Nanobody design against a bacterial ester cyclase

An exposed aspartate stood out at the chosen site on the target, a bacterial ester cyclase. It lay on a helix otherwise rich in small and hydrophobic residues, with an arginine and a lysine supplying positive charges elsewhere in the site. The binder was a 119-residue nanobody, numbered here sequentially rather than by an antibody scheme.

Target sequence: MERFTSEFLPTGDPALARKFISPDVVMHFGGGTQQGRDMYLGIVAANMKAFPDLKWTVEDMRAEGDTVAIRYTMTGTHEGPFAGVEATGRAIRAESMAFYRLAHGKIVEERAQLDMLSILQQMGAIPAP

Starting nanobody: QVQLVESGGGLVQAGGTLKLSCAASGSISDILILAWYRQAPGKQRELVASILFNGYTDYADSVKGRFTISKDNAENTLYLRMNSLKPEDTAVYYCKAYLLRGSRVYDYWGQGTQVTVSS

Structure prediction before any mutation:
């Protein structure tokens, strides 16, 4: 998992996607389920286009059996469309948590939550409390 | 509302060259990935090559060194140059696009173009 976070996530490189991610990966992101490594790569590409300096910092990692849980800090500068909001130029910092299930050395399933409310508030799209 | 139209297929002798094109039209926004897939009779559709918005490319092992994927952003057109064609490259070739629309990624397929490589 450490090479996935350090090598693939910053680059979105399709060759690294083939190394770490099952072609049949199942994704549970924010109230929806999607499937397929190319769709996974598309979602990563969308995030990188929105935040060209995107960085995922691993804060905690725990493993049991075939499951790895990671808590991330996400940072980036809002320079492209994200969640229907055009670039604001604002820096954002948010927490994310993900569960990964592995089989045969590859990710076959991910369930993740990103603090979308905080991100939208930081971008100025939603009033802060 | 998004259309992908492939062209450039046909019959070619082994060792030959073809160039496929895929023109994208309609409500085109934020293209994330463009890809070529192929499906031979009786086989599953397989990835041939892909290109990301930032220029990263990927190729199936069976076509590395022979095929080149490229795109023209001004024309919203995807290309596949196929050199040193072999009979096993015979398939219907499909264009696929992944686009960001609002907050969600969508995928779209073309109708396909036949490539036949004779021995």
């Amino acid at each position: 998992m450490e090479r996935f976070t350090s090598e693939f996530l910053p680059t979105g490189d399709p060759a690294l996607a083939r190394k770490f991610i099952s072609p049949d990966v199942v994704m549970h992101f924010g109230g929806g389920t999607q499937q397929g490594r190319d769709m996974y790569l598309g979602i990563v590409a969308a995030n990188m286009k929105a935040f060209p300096d995107l960085k995922w910092t691993v804060e905690d990692m725990r493993a049991e059996g075939d499951t790895v849980a990671i808590r991330y800090t996400m940072t980036g500068t809002h320079e492209g469309p994200f969640a229907g909001v055009e670039a604001t130029g604002r820096a954002i910092r948010a927490e994310s948590m993900a569960f990964y299930r592995l089989a045969h050395g590859k990710i076959v399933e991910e369930r993740a939550q990103l603090d979308m409310l905080s991100i939208l508030q930081q971008m100025g799209a939603i009033p802060a409390p | 509302q998004v259309q992908l139209v492939e062209s450039g297929g046909g019959l070619v002798q082994a060792g030959g060259t073809l160039k496929l094109s895929c023109a994208a039209s309609g409500s085109i926004s934020d293209i994330l990935i463009l890809a070529w897939y192929r499906q031979a009779p009786g086989k599953q559709r397989e990835l041939v090559a892909s290109i990301l918005f930032n220029g990263y490319t990927d190729y199936a092992d069976s076509v590395k060194g022979r095929f080149t994927i490229s795109k023209d952003n001004a024309e919203n057109t995807l290309y596949l140059r196929m050199n040193s064609l072999k009979p096993e490259d015979t398939a219907v070739y499909y264009c696929k696009a992944y686009l960001l629309r609002g907050s969600r990624v969508y995928d779209y397929w073309g109708q396909g173009t036949q490539v036949t490589v004779s021995s």

All structures and effects on binding came from a model's predictions, not from measurement. Each mutant was built on and compared with the parent, meaning the best design up to that point. Substitutions always refer to the binder.

The first mutant combined F53→L and Y56→H in CDR2. F53 had packed on target A45, M48 and K49, and Y56 on target T11, D13 and P14. By the model, the mutant was far less likely to bind. It had no reliable pose, so shrinking both aromatic side chains can only be suggested as the cause.

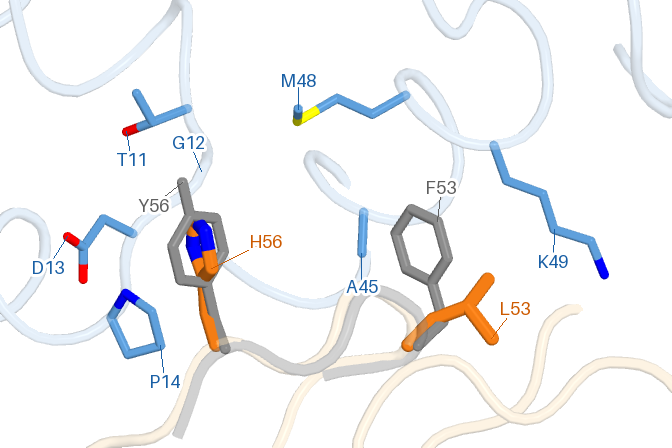
F53→L and Y56→H near target T11, D13, P14, A45, M48 and K49, with old side chains in gray, new ones in orange and target residues in blue. Here and below, any dashes link polar atoms that lie close in one sampled model; the discussion ignores those that don't recur across predictions.

In CDR3, Y98→W was paired with L100→Y. Y98 had rested on target D38 and M39, and L100 on target A46. The pair was predicted to impair binding severely. The model could not place the nanobody with confidence, perhaps because the larger rings crowded the target helix.

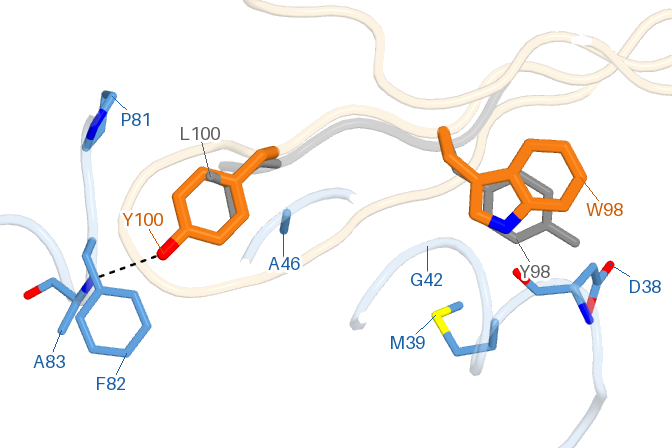
Y98→W and L100→Y beside target D38, M39, G42 and A46.

Y56→L and Y98→F replaced the tyrosine on target T11, D13 and P14 and the one on target D38 and M39. This mutant was superior by the score and became the parent. L56 kept D13 and P14, F98 kept both partners, and binder L100 lost its packing on target A46. Neither hydroxyl seemed necessary, and purely nonpolar side chains may have suited the proline and methionine better, although the credit could not be divided.

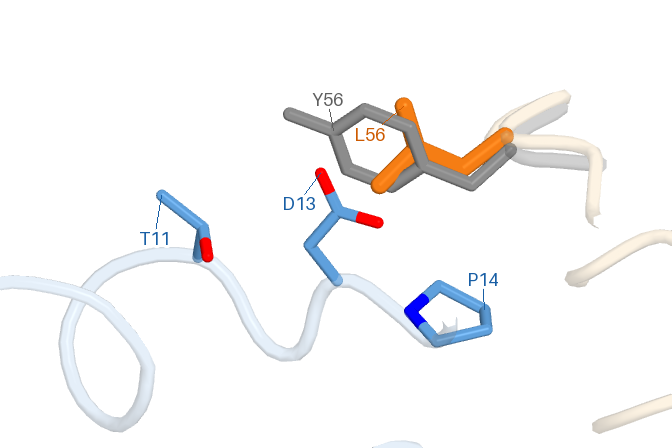
Y56→L with target T11, D13 and P14.

Next came Y59→L in CDR2, where the tyrosine only grazed target R18, and F98→L, where the ring lay on target D38 and M39. Predicted binding was essentially unchanged, and the parent stayed. L98 retained only M39, while the L59 backbone hydrogen-bonded to R18. Binder D61 gained a salt bridge to R18, but binder D107 came close to the like-charged D38, so gains and losses may have cancelled.

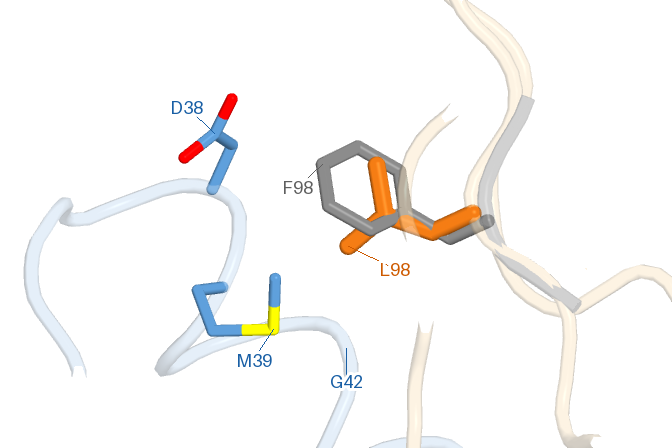
F98→L with target D38, M39 and G42.

I31→L altered a CDR1 residue in marginal contact with target K49. The score was about level with the parent's, and the substitution was dropped. The L31 backbone hydrogen-bonded to K49 while binder D30 lost its salt bridge to that lysine, possibly an even trade.

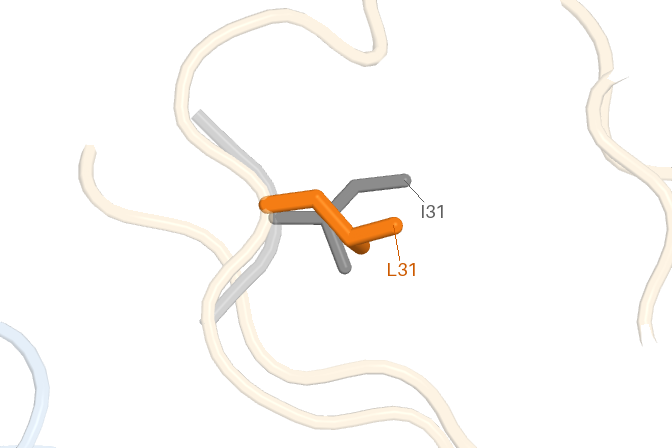
I31→L, with no target residue near enough to be drawn.

L52→K in CDR2 was tested with L100→F. L52 had packed on target P14, whereas L100 by now only brushed target A46 and P81. The mutant was far inferior by the score. No dependable pose emerged. A charge against the nonpolar proline could have been responsible, as could another aromatic ring at position 100.

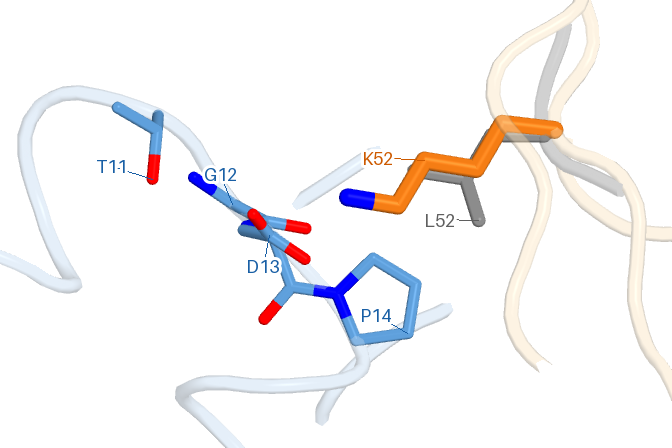
L52→K laid onto the parent's pose, near target T11, G12, D13 and P14.

F53→Y and F98→Y added hydroxyls to the ring on target A45, M48 and K49 and the ring on target D38 and M39. The model found binding about as likely as before, and the parent was kept. Y53 gave up M48 but hydrogen-bonded to the K49 backbone, and Y98 held the same partners. Binder L100 regained target A46, and the backbone of binder V105 hydrogen-bonded to target Q34. Both positions apparently had room for a hydroxyl.

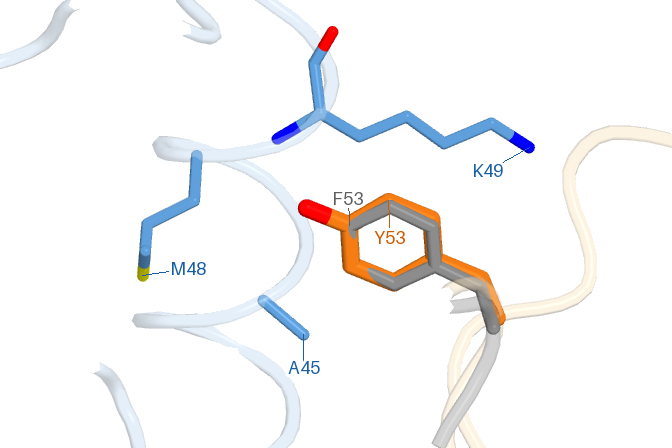
F53→Y with target A45, M48 and K49.

I33→L moved the branch point of a CDR1 side chain that packed on target L41 and G42. It was predicted to improve binding and was carried forward. L33 now lay on D38 and L41, while binder L32 extended its packing to target G42 and K49. Leucine probably let this loop fit the helix more closely, outweighing the loss of the salt bridge between binder D30 and K49.

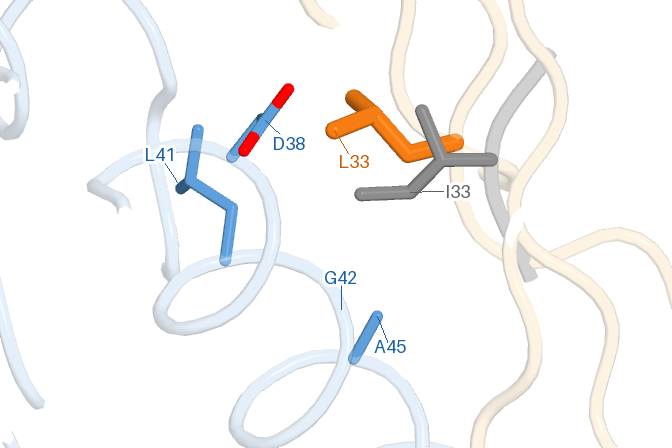
I33→L with target D38, L41, G42 and A45.

L32→Y was combined with K96→R in CDR3. L32 had covered target G42, A45, A46 and K49, and K96 had formed a salt bridge with target D38. Together they made binding much less likely, by the model. The pose was too uncertain to read. Tyrosine may have been too large for so close a fit, or arginine may have kept the charge but spoiled the geometry.

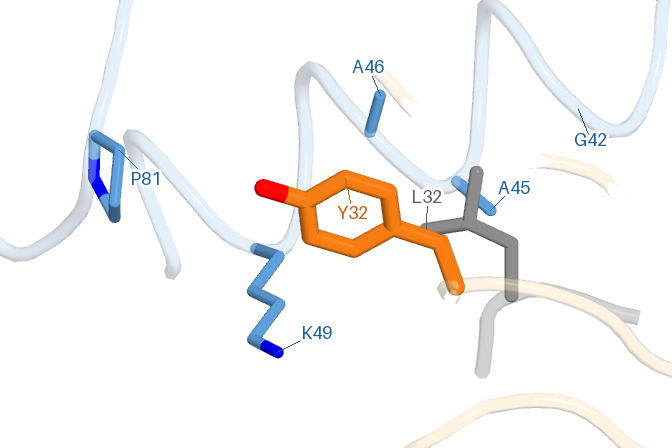
L32→Y against target G42, A45, A46 and K49.

D58→Q removed a negative charge from CDR2, where the aspartate packed on target P14, A15 and R18 and made a salt bridge with R18. The predicted result was a large impairment of binding. Q58 still touched P14 and A15, and binder L56 regained P14, but the link to R18 was reduced to a hydrogen bond. Since this substitution stood alone, it pointed to the charge pair as a major anchor, though glutamine's extra length may also have mattered.

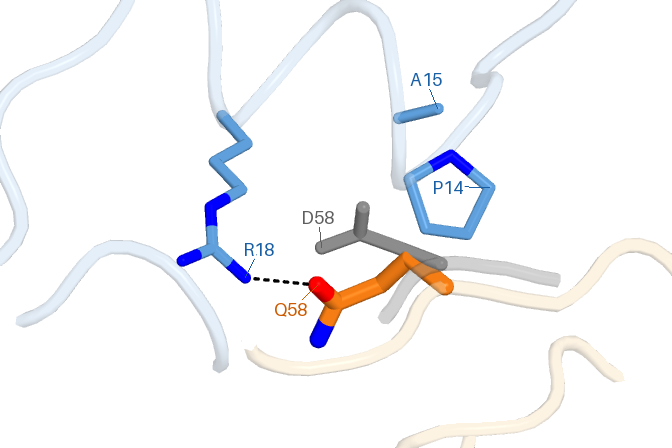
D58→Q with target P14, A15 and R18.

V105→I lengthened a CDR3 side chain resting on target M39, G42 and I43. The score hardly moved, and the parent remained. I105 additionally reached target A46, as did binder L100. The extra carbon evidently fitted, but more packing did not by itself bring a predicted gain.

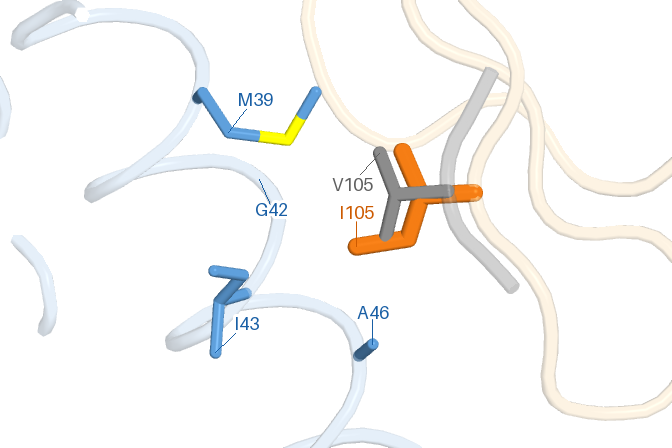
V105→I with target M39, G42, I43 and A46.

L56→Y, restoring the original tyrosine, came with S103→L in CDR3. In the parent, L56 touched target D13 and S103 touched target A83. By the score, this mutant was inferior. Y56 spread over T11, D13 and P14, and L103 stayed on A83. Binder D30 recovered its salt bridge with target K49 as binder L32 lost its packing there. Either the ring at 56 or the loss of a small polar residue at 103 may have been costly.

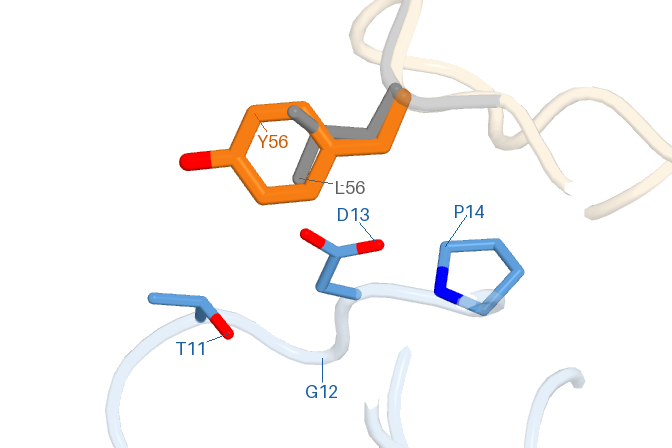
L56→Y with target T11, G12, D13 and P14.

Y59→F took the hydroxyl from a residue whose backbone hydrogen-bonded to target R18. No real change in binding was predicted, so it was not retained. F59 made the same bond, as would be expected of a contact that did not use the side chain.

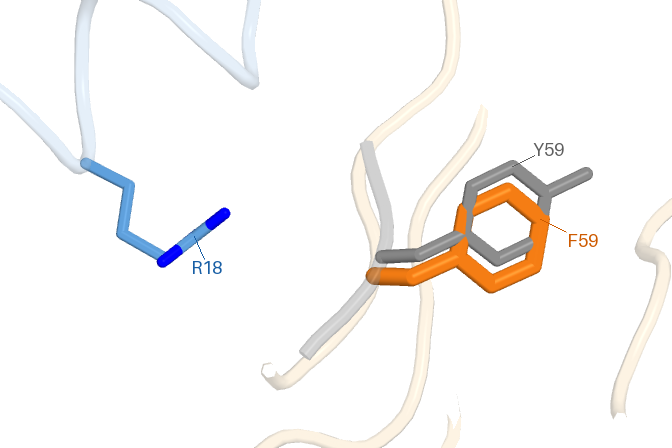
Y59→F with target R18.

F53→A and D58→N changed the ring on target A45, M48 and K49 and the aspartate paired with target R18. The model rated the mutant far less likely to bind. It offered no trustworthy pose. Asparagine keeps aspartate's size without its charge, which fitted the earlier glutamine result, but stripping the ring from position 53 could have been just as damaging.

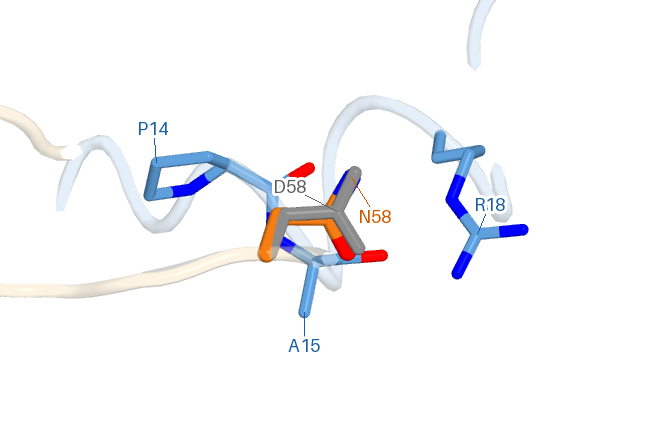
D58→N laid onto the parent's pose, near target P14, A15 and R18.

L99→F was joined with V105→I in CDR3. L99 had no consistent contact with the target, while V105 lay on target M39, G42 and I43. The combination was superior by the score and became the parent. I105 packed on M39, I43 and A46, binder L100 on A46, and binder L56 on target P14, yet F99 made no lasting contact. Because V105→I alone had been neutral, the gain seemed to need F99, alone or together with I105. The contacts did not explain why, although the ring may have steadied the loop.

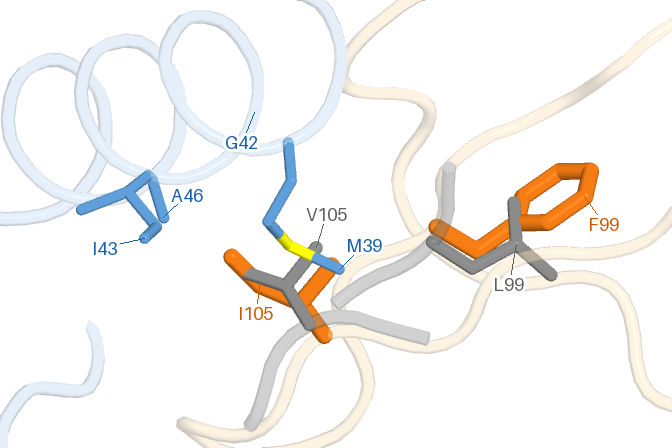
L99→F and V105→I, with target M39, G42, I43 and A46.

D58→T was tried with S103→M. D58 had held its salt bridge with target R18, and S103 now nestled against target P81, F82 and A83 and hydrogen-bonded to the G84 backbone. These substitutions were predicted to impair binding heavily. No convincing pose was found, and losing the charge pair, the serine's hydrogen bond or both could account for that.

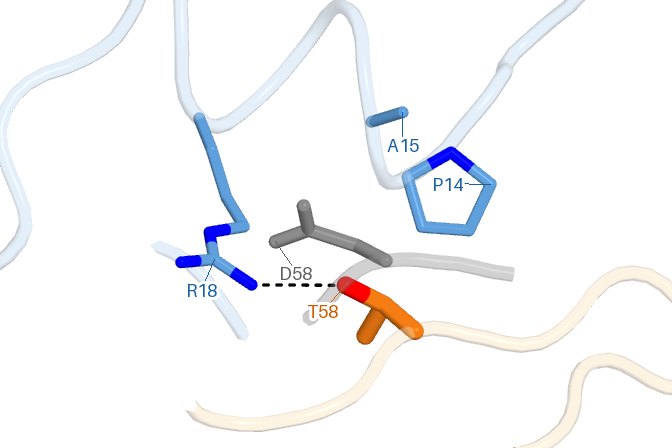
D58→T with target P14, A15 and R18.

L32→I and F98→R replaced the leucine on target G42, A45, A46 and K49 and the ring on target D38 and M39. The score put this mutant far below the parent. Its placement was unresolved. Arginine might have paired with D38, but it would also have put a charge beside M39 and binder K96, and isoleucine's branching may have fitted the helix poorly.

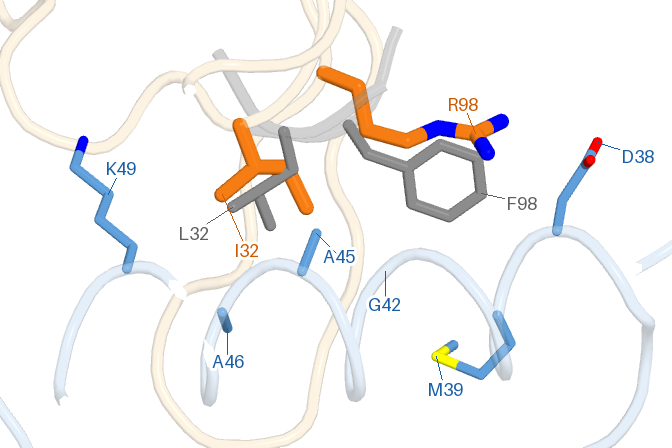
L32→I and F98→R with target D38, M39, G42, A45, A46 and K49.

The best design overall carried I33→L, Y56→L, Y98→F, L99→F and V105→I. By the model it was far more likely to bind than the starting nanobody, though its predicted interface was only moderately confident.

Final nanobody: QVQLVESGGGLVQAGGTLKLSCAASGSISDILLLAWYRQAPGKQRELVASILFNGLTDYADSVKGRFTISKDNAENTLYLRMNSLKPEDTAVYYCKAFFLRGSRIYDYWGQGTQVTVSS

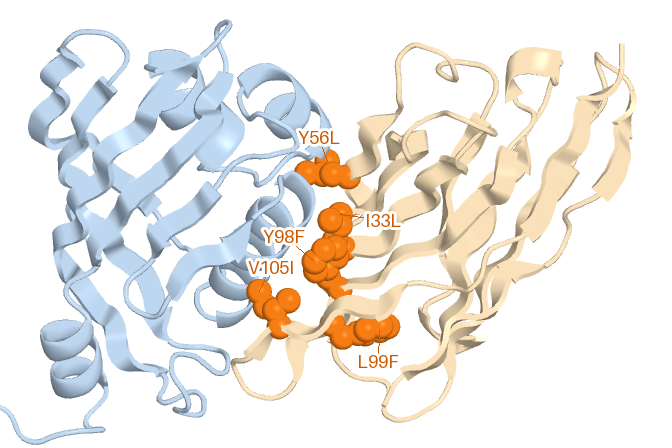
The final complex, with the target in pale blue, the binder in pale orange and the side chains that differ from the start as orange spheres.

The predictions favored nonpolar packing along the target helix from D38 to K49. That meant binder leucines at 32, 33 and 100, phenylalanine or tyrosine at 53 and 98, and valine or isoleucine at 105, with isoleucine and F99 together in the best design. Leucine was also tolerated at 98, and leucines at 52 and 56 covered target P14.

Polar contacts framed this packing. Binder D58 against target R18 was the best-supported requirement, since every mutant lacking it fared far worse in the model. Binder K96 and Y37 engaged target D38, and the small, polar S103 met the target loop from P81 to G84, though none of these was tested alone.

The predictions argued against neutralizing position 58. More tentatively, because the evidence came from paired substitutions, they disfavored positive charges at 52 or 98, aromatic rings at 32 or 100, tryptophan at 98, loss of the ring at 53 and larger hydrophobic side chains at 103.